# Designing a minibinder against the ATP synthase epsilon chain

The target is the ATP synthase epsilon chain from Candidatus Lambdaproteobacteria.

Target sequence: MSLILEIITPKARMVEVETTEVTLPGELGELGVLAGHIPLLTSLKSGVLRYQSVKETKAFAIHFGFAEIFNNRVTVLAKEAEAGALIDGAHAQAEVQRLHEALNSCEKSSKEEAKLIQELTKAETRLLASKS

Starting binder sequence: EEEEEEEEGGEDEEEEQRRLVGDILRLLARFRRALPAQIERMPPGERERLQRELEEFAEEMRELLKEEQRQ

Folding the sequences together gives this model.
Amino acid sequence: MSLILEIITPKARMVEVETTEVTLPGELGELGVLAGHIPLLTSLKSGVLRYQSVKETKAFAIHFGFAEIFNNRVTVLAKEAEAGALIDGAHAQAEVQRLHEALNSCEKSSKEEAKLIQELTKAETRLLASKS
Amino acid sequence: EEEEEEEEGGEDEEEEQRRLVGDILRLLARFRRALPAQIERMPPGERERLQRELEEFAEEMRELLKEEQRQ
Repeated sequence: MSLILEIITPKARMVEVETTEVTLPGELGELGVLAGHIPLLTSLKSGVLRYQSVKETKAFAIHFGFAEIFNNRVTVLAKEAEAGALIDGAHAQAEVQRLHEALNSCEKSSKEEAKLIQELTKAETRLLASKS
Repeated sequence: EEEEEEEEGGEDEEEEQRRLVGDILRLLARFRRALPAQIERMPPGERERLQRELEEFAEEMRELLKEEQRQ
């Protein structure tokens, strides 16, 4: 039994593949999906989506989205998604460091702090996805 | 009559993007319809956040369609 995984953003259909397992960055934690999973609609945190491809696990950085599971199909809608293999891990690491430093010098409870936290979360997700 | 498919990069890409945005809007509408049954088990603040984020995403998609019409 297998699943069909789709990852769709406003810019492209990033993925449409057959797989045996998808791991989603759900709001309440990591959610594993196999064939036969009950219907489900859930939101996704900024995090790493993983799926099985032949002999390896592939990863995507997802930056806020939704997932629907229905009839062995996992449909992910994301504002932004990046294939982990295409992410420059060294650059992502440098961004994480830069954003940590910016947060340390930022005025607390400001709009700038909130923006930096969002950017940091995104950079951390990109770094994690790049390590597959 | 022999017809061969020719793929044109520019126009095919614009049509494909328009199709994607439309598909996203239809999926978001379906998600919003299903949301009350699914989110009754969620904390109240999370439900409101999800609804707001779905609406924001849908608005972004509509804005993309408007920009293409103006160009």

All structures and binding outcomes described here were computed, and none was measured in an experiment.

## Helix 1 and helix 2 over the L41–S43 strand

The first mutant combined F31Y and L35V, both on the binder's helix 1. The calculation placed it level with the starting design, which was kept. F31 had packed against target L41, E68 and L77. Y31 lay instead against L41, T42, S43 and F66, and hydrogen-bonded to S43. L35 had made only slight contact with L41, and V35 had no lasting contact. The whole pose moved, and the binder's I24 and L28 each lost a nonpolar contact. A plausible reading is that the polar contact gained by tyrosine was offset by these losses, but the two mutations were not separated.

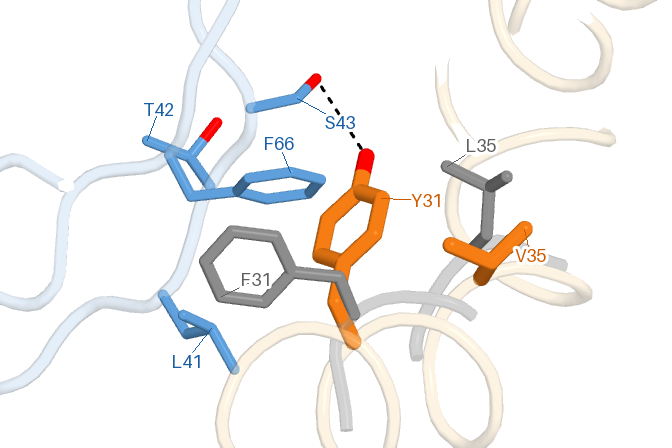
F31Y and L35V with target residues L41, T42, S43 and F66, the old side chains in gray, the new ones in orange and the target in blue, with the old binder laid onto the new pose. The close-ups each come from a single predicted structure, whose polar contacts are dashed; the text goes by what most predictions agree on, which may be fewer bonds.

The next mutant carried L20F on helix 1 and R49Y on helix 2. It was disfavored by the calculation, so the starting design remained the best design so far. L20 had packed on target A12, and F20 reached further, touching I8, A12 and R13. R49 had sat loosely near E27 and S43, whereas Y49 was left with only a marginal contact at Q118. On helix 2, the binder's E53 and E56 took over the salt bridge to target K79 that E60 had made. The larger contact area of F20 did not bring a better prediction, and the contacts do not show which mutation did the harm.

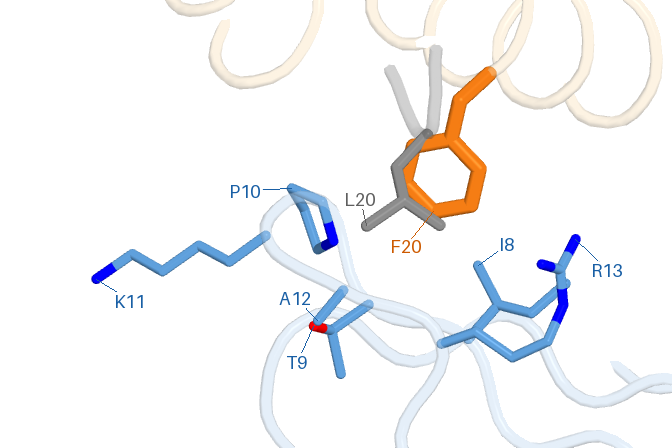
L20F beside target residues I8, T9, P10, K11, A12 and R13.

L50M, on helix 2, was then tried alone. It was predicted to be harmless, with no real gain, and was not carried forward. L50 had packed on target S43 and F66. M50 kept both and added L41 and T42. Leucine and methionine are both nonpolar and similar in size, which probably explains why the swap mattered so little.

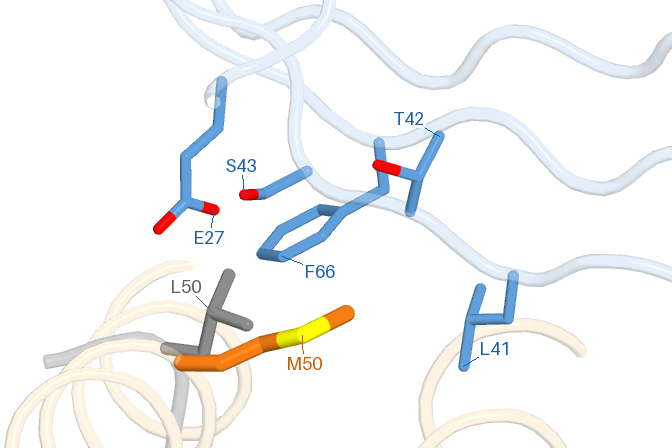
L50M beside target residues E27, L41, T42, S43 and F66.

## The I8–P10 edge and the F66–K79 face

I24W changed a residue in the middle of helix 1. The modelled interface deteriorated, and the best design so far stayed as it was. I24 had packed on target I8, P10 and L77, a nonpolar group. With tryptophan there, the model did not settle on a pose it could trust, so the new contacts cannot be interpreted. Tryptophan is much bulkier than isoleucine, and a likely inference is that this site has no room for it.

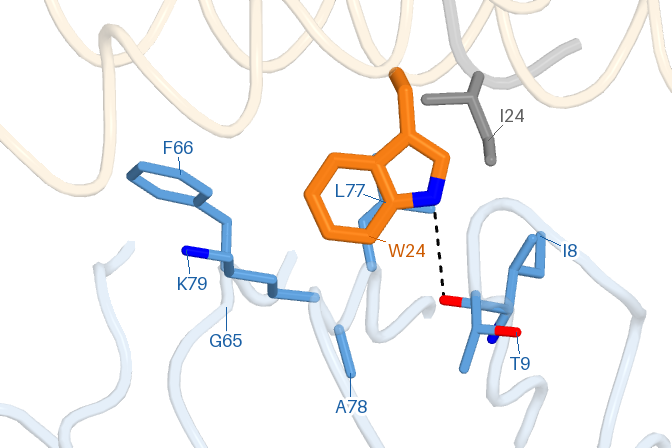
I24W beside target residues I8, T9, G65, F66, L77, A78 and K79.

M61A shortened a side chain on helix 2. It scored about even with the best design so far, which was retained. M61 had packed on target P10, and A61, with little side chain left, had no lasting contact. Elsewhere, the binder's E16 formed a salt bridge with target R13, while E60 lost its salt bridge with K79. F31 also lost its contact with E68. One attractive charge pair was gained as another was lost, which may be why the prediction hardly moved.

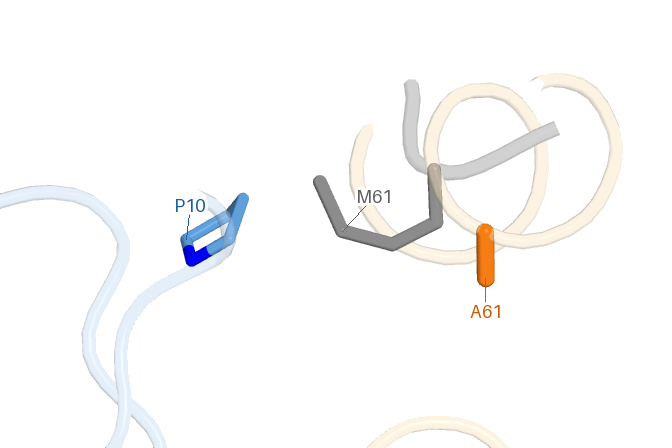
M61A beside target residue P10.

A34L enlarged a small residue on helix 1. The predicted effect was neutral, and the mutation was not kept. Neither A34 nor L34 held a steady contact with the target. Extra nonpolar bulk can help only where it meets a partner, and here it apparently met none.

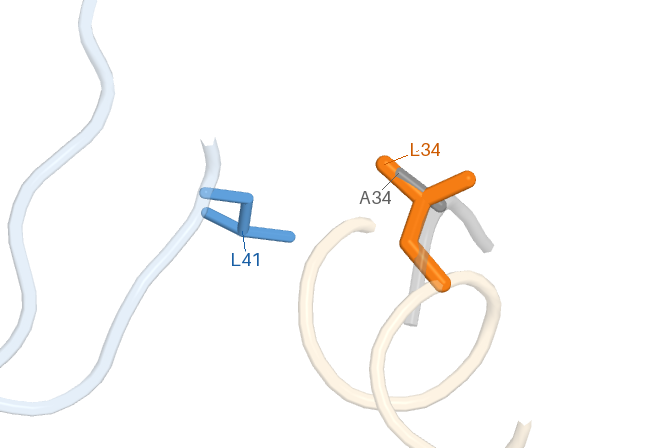
A34L beside target residue L41.

L20V, on helix 1, was paired with E46D, on helix 2. This mutant ranked alongside the best design so far without displacing it. V20 kept the packing on target A12 that L20 had made, so the shorter nonpolar side chain still served. E46 had stood near target E27, where two negative charges repel. D46, one carbon shorter, no longer made a steady contact there. Easing that repulsion would be expected to help a little, but no benefit appeared in the combined result.

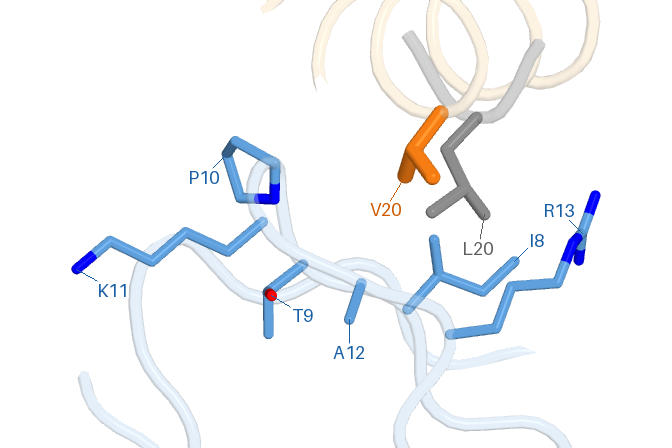
L20V beside target residues I8, T9, P10, K11, A12 and R13.

F57L replaced an aromatic residue on helix 2. It made no clear difference to the prediction, and F57 stayed. The phenylalanine had packed on target F66, L77, A78 and K79, while L57 touched only P10 and K79. At the same time, the binder's F31 gained a contact with A67, and E56 replaced E60 in the salt bridge to K79. These shifts may have made up for the smaller side chain, so the aromatic ring does not look essential here.

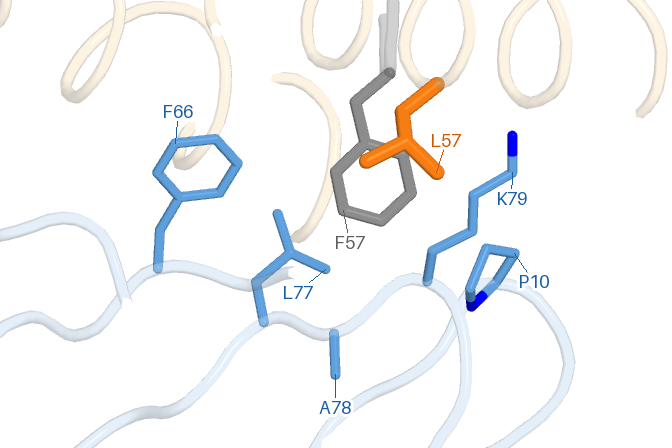
F57L beside target residues P10, F66, L77, A78 and K79.

## The centers of both helices

The next mutant joined R30L, on helix 1, to L50T, on helix 2. The modelled interface improved, and both mutations were carried forward. R30 had formed a salt bridge with target E68, and L30 packed on L41 instead. L50 had packed on S43 and F66, while T50 made only a glancing contact with E27. The binder's E16 also gained a salt bridge with R13, and F31 a contact with A67. The nonpolar contact of L30 with L41 is a reasonable source of the gain, but the pair was tested together, so neither mutation can be credited on this evidence.

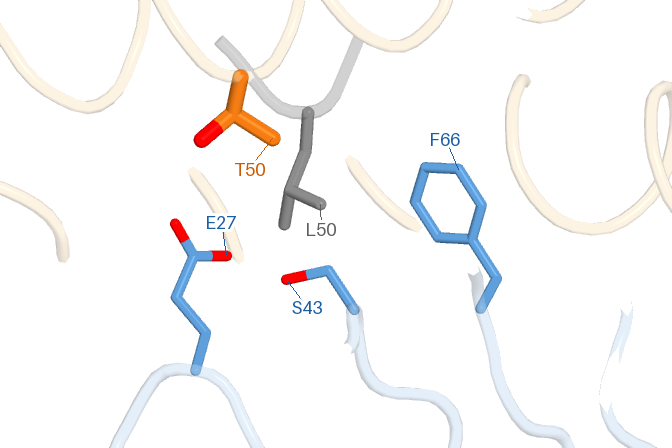
L50T beside target residues E27, S43 and F66.

R47A, on helix 2, was added to this new best design so far. It was predicted to be harmless and was left out. Neither R47 nor A47 had a steady contact with the target, so losing the positive charge there had little to disturb.

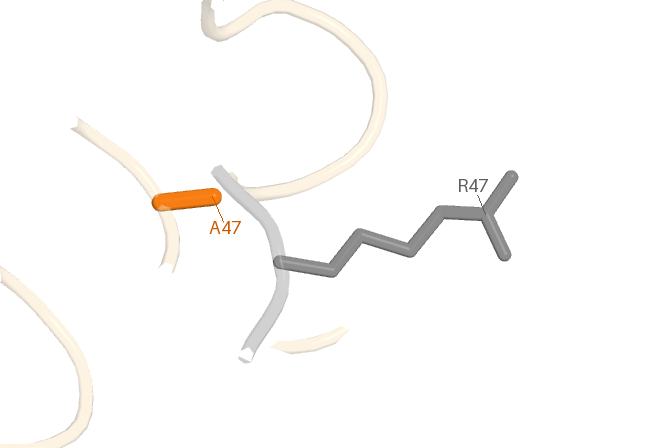
R47A, at a position with no target residue close enough to be drawn.

R19Q, on helix 1, came together with F57D, on helix 2. The mutant scored neither clearly above nor clearly below the best design so far, and neither mutation was kept. R19 had stood close to target R13, a repulsive pairing of positive charges, and the uncharged Q19 made only slight contact with R13. F57 had packed on L77 and K79. D57 packed on F64 and formed a salt bridge with K79. The binder's E16, however, lost its salt bridge with R13. Aspartate's negative charge suits K79, which may have balanced the loss of the ring, though the pairing leaves this unproven.

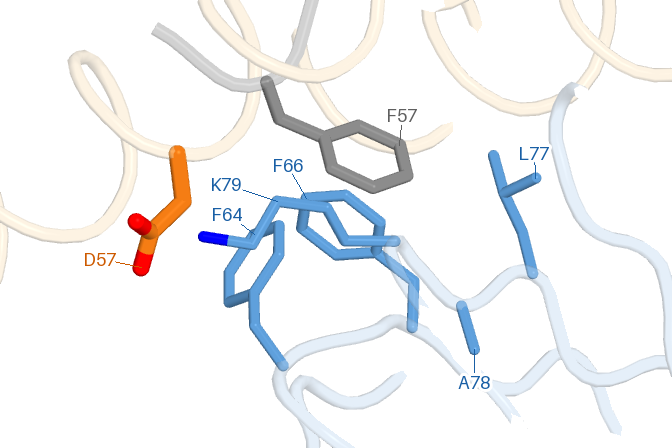
F57D beside target residues F64, F66, L77, A78 and K79.

Q38M changed a residue near the end of helix 1. It was favored by the calculation and became part of the best design so far. The side chain of Q38 had hydrogen-bonded to the backbone of target L41. M38 gave up that bond and packed on L41, T42 and F66. As this was a single mutation, the gain belongs to it. The likely reason is that a nonpolar side chain suits the greasy surface of L41 and F66 better than a polar one.

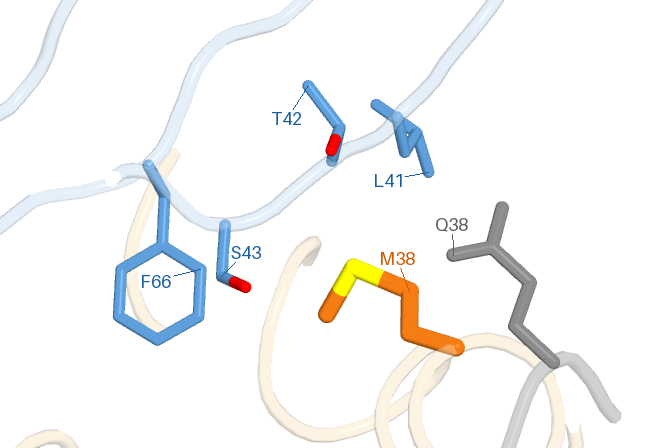
Q38M beside target residues L41, T42, S43 and F66.

## From the binder's N-terminus to the E68 patch

E2L altered the loop at the binder's N-terminus. The prediction stayed essentially where it was, and E2 was kept. Neither E2 nor L2 had a steady contact with the target. The one change nearby in the model was that the binder's M42 lost its packing on target E27. A residue this remote has little direct means of affecting the interface.

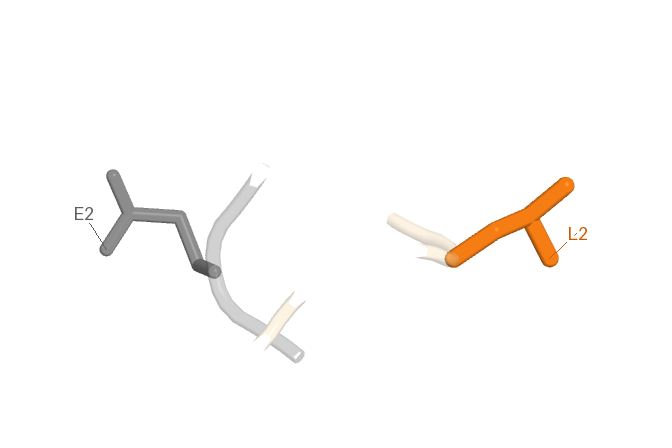
E2L, with the old binder laid onto the new pose and no target residue close enough to be drawn.

R19M returned to position 19 on helix 1. Its predicted effect was negligible, and the arginine remained. R19 had made slight contact with target R13, and M19 had no lasting contact. Around it, the binder's E16 lost its salt bridge with R13 and L20 its packing on R13, while E60 regained a salt bridge with K79. Removing a positive charge close to R13 should ease repulsion, but the lost contacts may have canceled that.

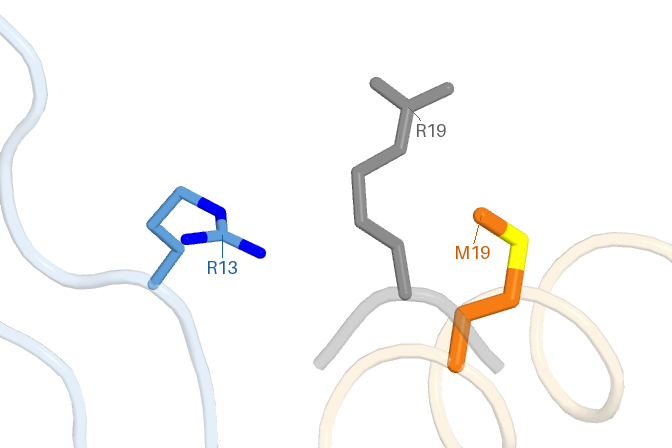
R19M beside target residue R13.

F31M replaced the aromatic residue at the center of helix 1. The modelled interface improved again, and M31 was carried forward. F31 had packed widely, on target L41, F66, A67, E68 and L77, whereas M31 packed only on F66. The binder's T50 and L54 lost contacts with F66, and E53 lost its salt bridge with K79. In exchange, the side chain of R41 hydrogen-bonded to the backbone of L41, and M42 packed on L28. The change at position 31 was a loss of contacts, so the contacts there do not explain the gain. The new ones at R41 and M42 may contribute.

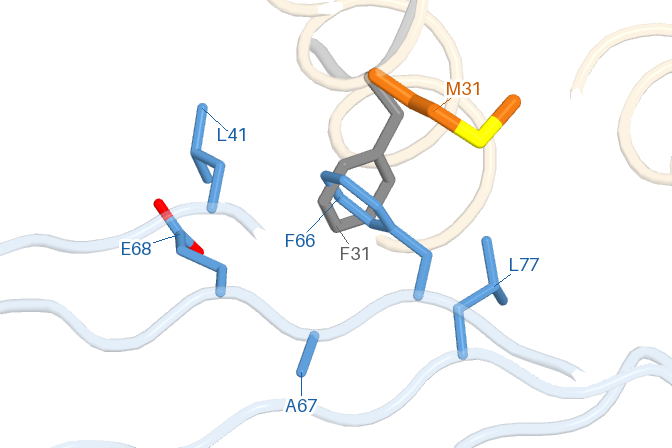
F31M beside target residues L41, F66, A67, E68 and L77.

E1S, in the N-terminal loop, was combined with L30R, on helix 1. This mutant scored below the best design so far and was set aside. Position 1 had no steady target contact before or after. L30 had packed on target E68, and R30 restored a salt bridge with that residue. The binder's R19 meanwhile lost its salt bridge with target E6 and its packing on R13. An attractive charge pair at E68 was evidently not enough to offset the other changes. Since E1S lay far from the target, L30R is the likelier cause, but the two were not tested apart.

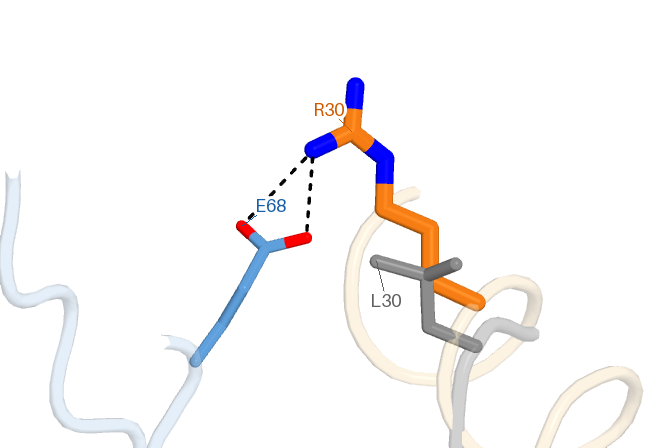
L30R beside target residue E68.

## The resulting design

The best design overall carries R30L, L50T, Q38M and F31M. It is predicted to be far better than the starting design, and the model is confident of its interface.

Final binder sequence: EEEEEEEEGGEDEEEEQRRLVGDILRLLALMRRALPAMIERMPPGERERTQRELEEFAEEMRELLKEEQRQ

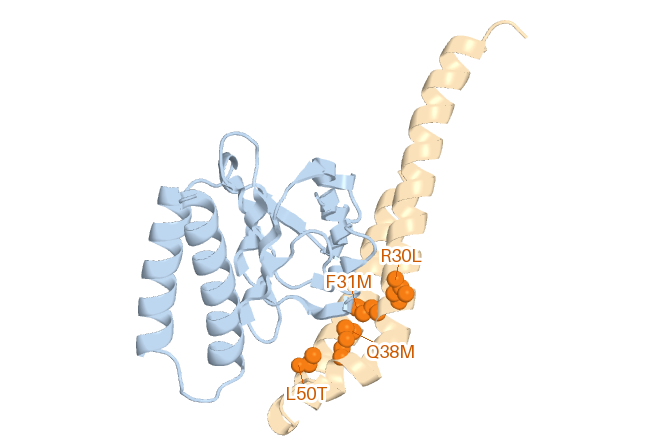
The whole final complex, with the target in pale blue, the binder in pale orange and the side chains that differ from the start as orange spheres.

## What this target wants from a binder

The predictions favor a nonpolar stripe along helix 1. In the final model, L20 lies on target A12 and R13, I24 on I8 and L77, and L27 and L28 on L77. Position 20 accepted valine in a neutral pair, while phenylalanine there appeared in a losing one. Position 24 is best kept at isoleucine's size, since tryptophan was predicted to be harmful.

Further along the helix, methionine is favored at 38, against L41, T42 and F66, and at 31, against F66. Both results come from single mutations. At 31, tyrosine together with L35V brought no gain. Leucine looks better than arginine at 30: the mutant that gained it improved and the one that lost it declined, though each carried a second mutation.

Helix 2 is more forgiving. Position 57 tolerated leucine alone, and aspartate alongside R19Q. Position 50 took methionine without effect, and the value of threonine there remains unresolved. M61 packs on P10, L77, A78 and K79 in the final model, yet alanine was neutral in the starting design.

Charge should follow the target's own. Acidic side chains suit R13, K11 and K79, where the binder's E16, D23, E68 and E60 form salt bridges. Basic ones suit E27 and E68, which R49 and R26 engage. Binder E46 and E53 still sit near target E27, an unfavorable pairing that remains open to testing. What the predictions warn against is excess bulk at 24, and trading nonpolar contact for a salt bridge at 30. Changes at positions that never touch the target, such as 2 and 47, are expected to matter little.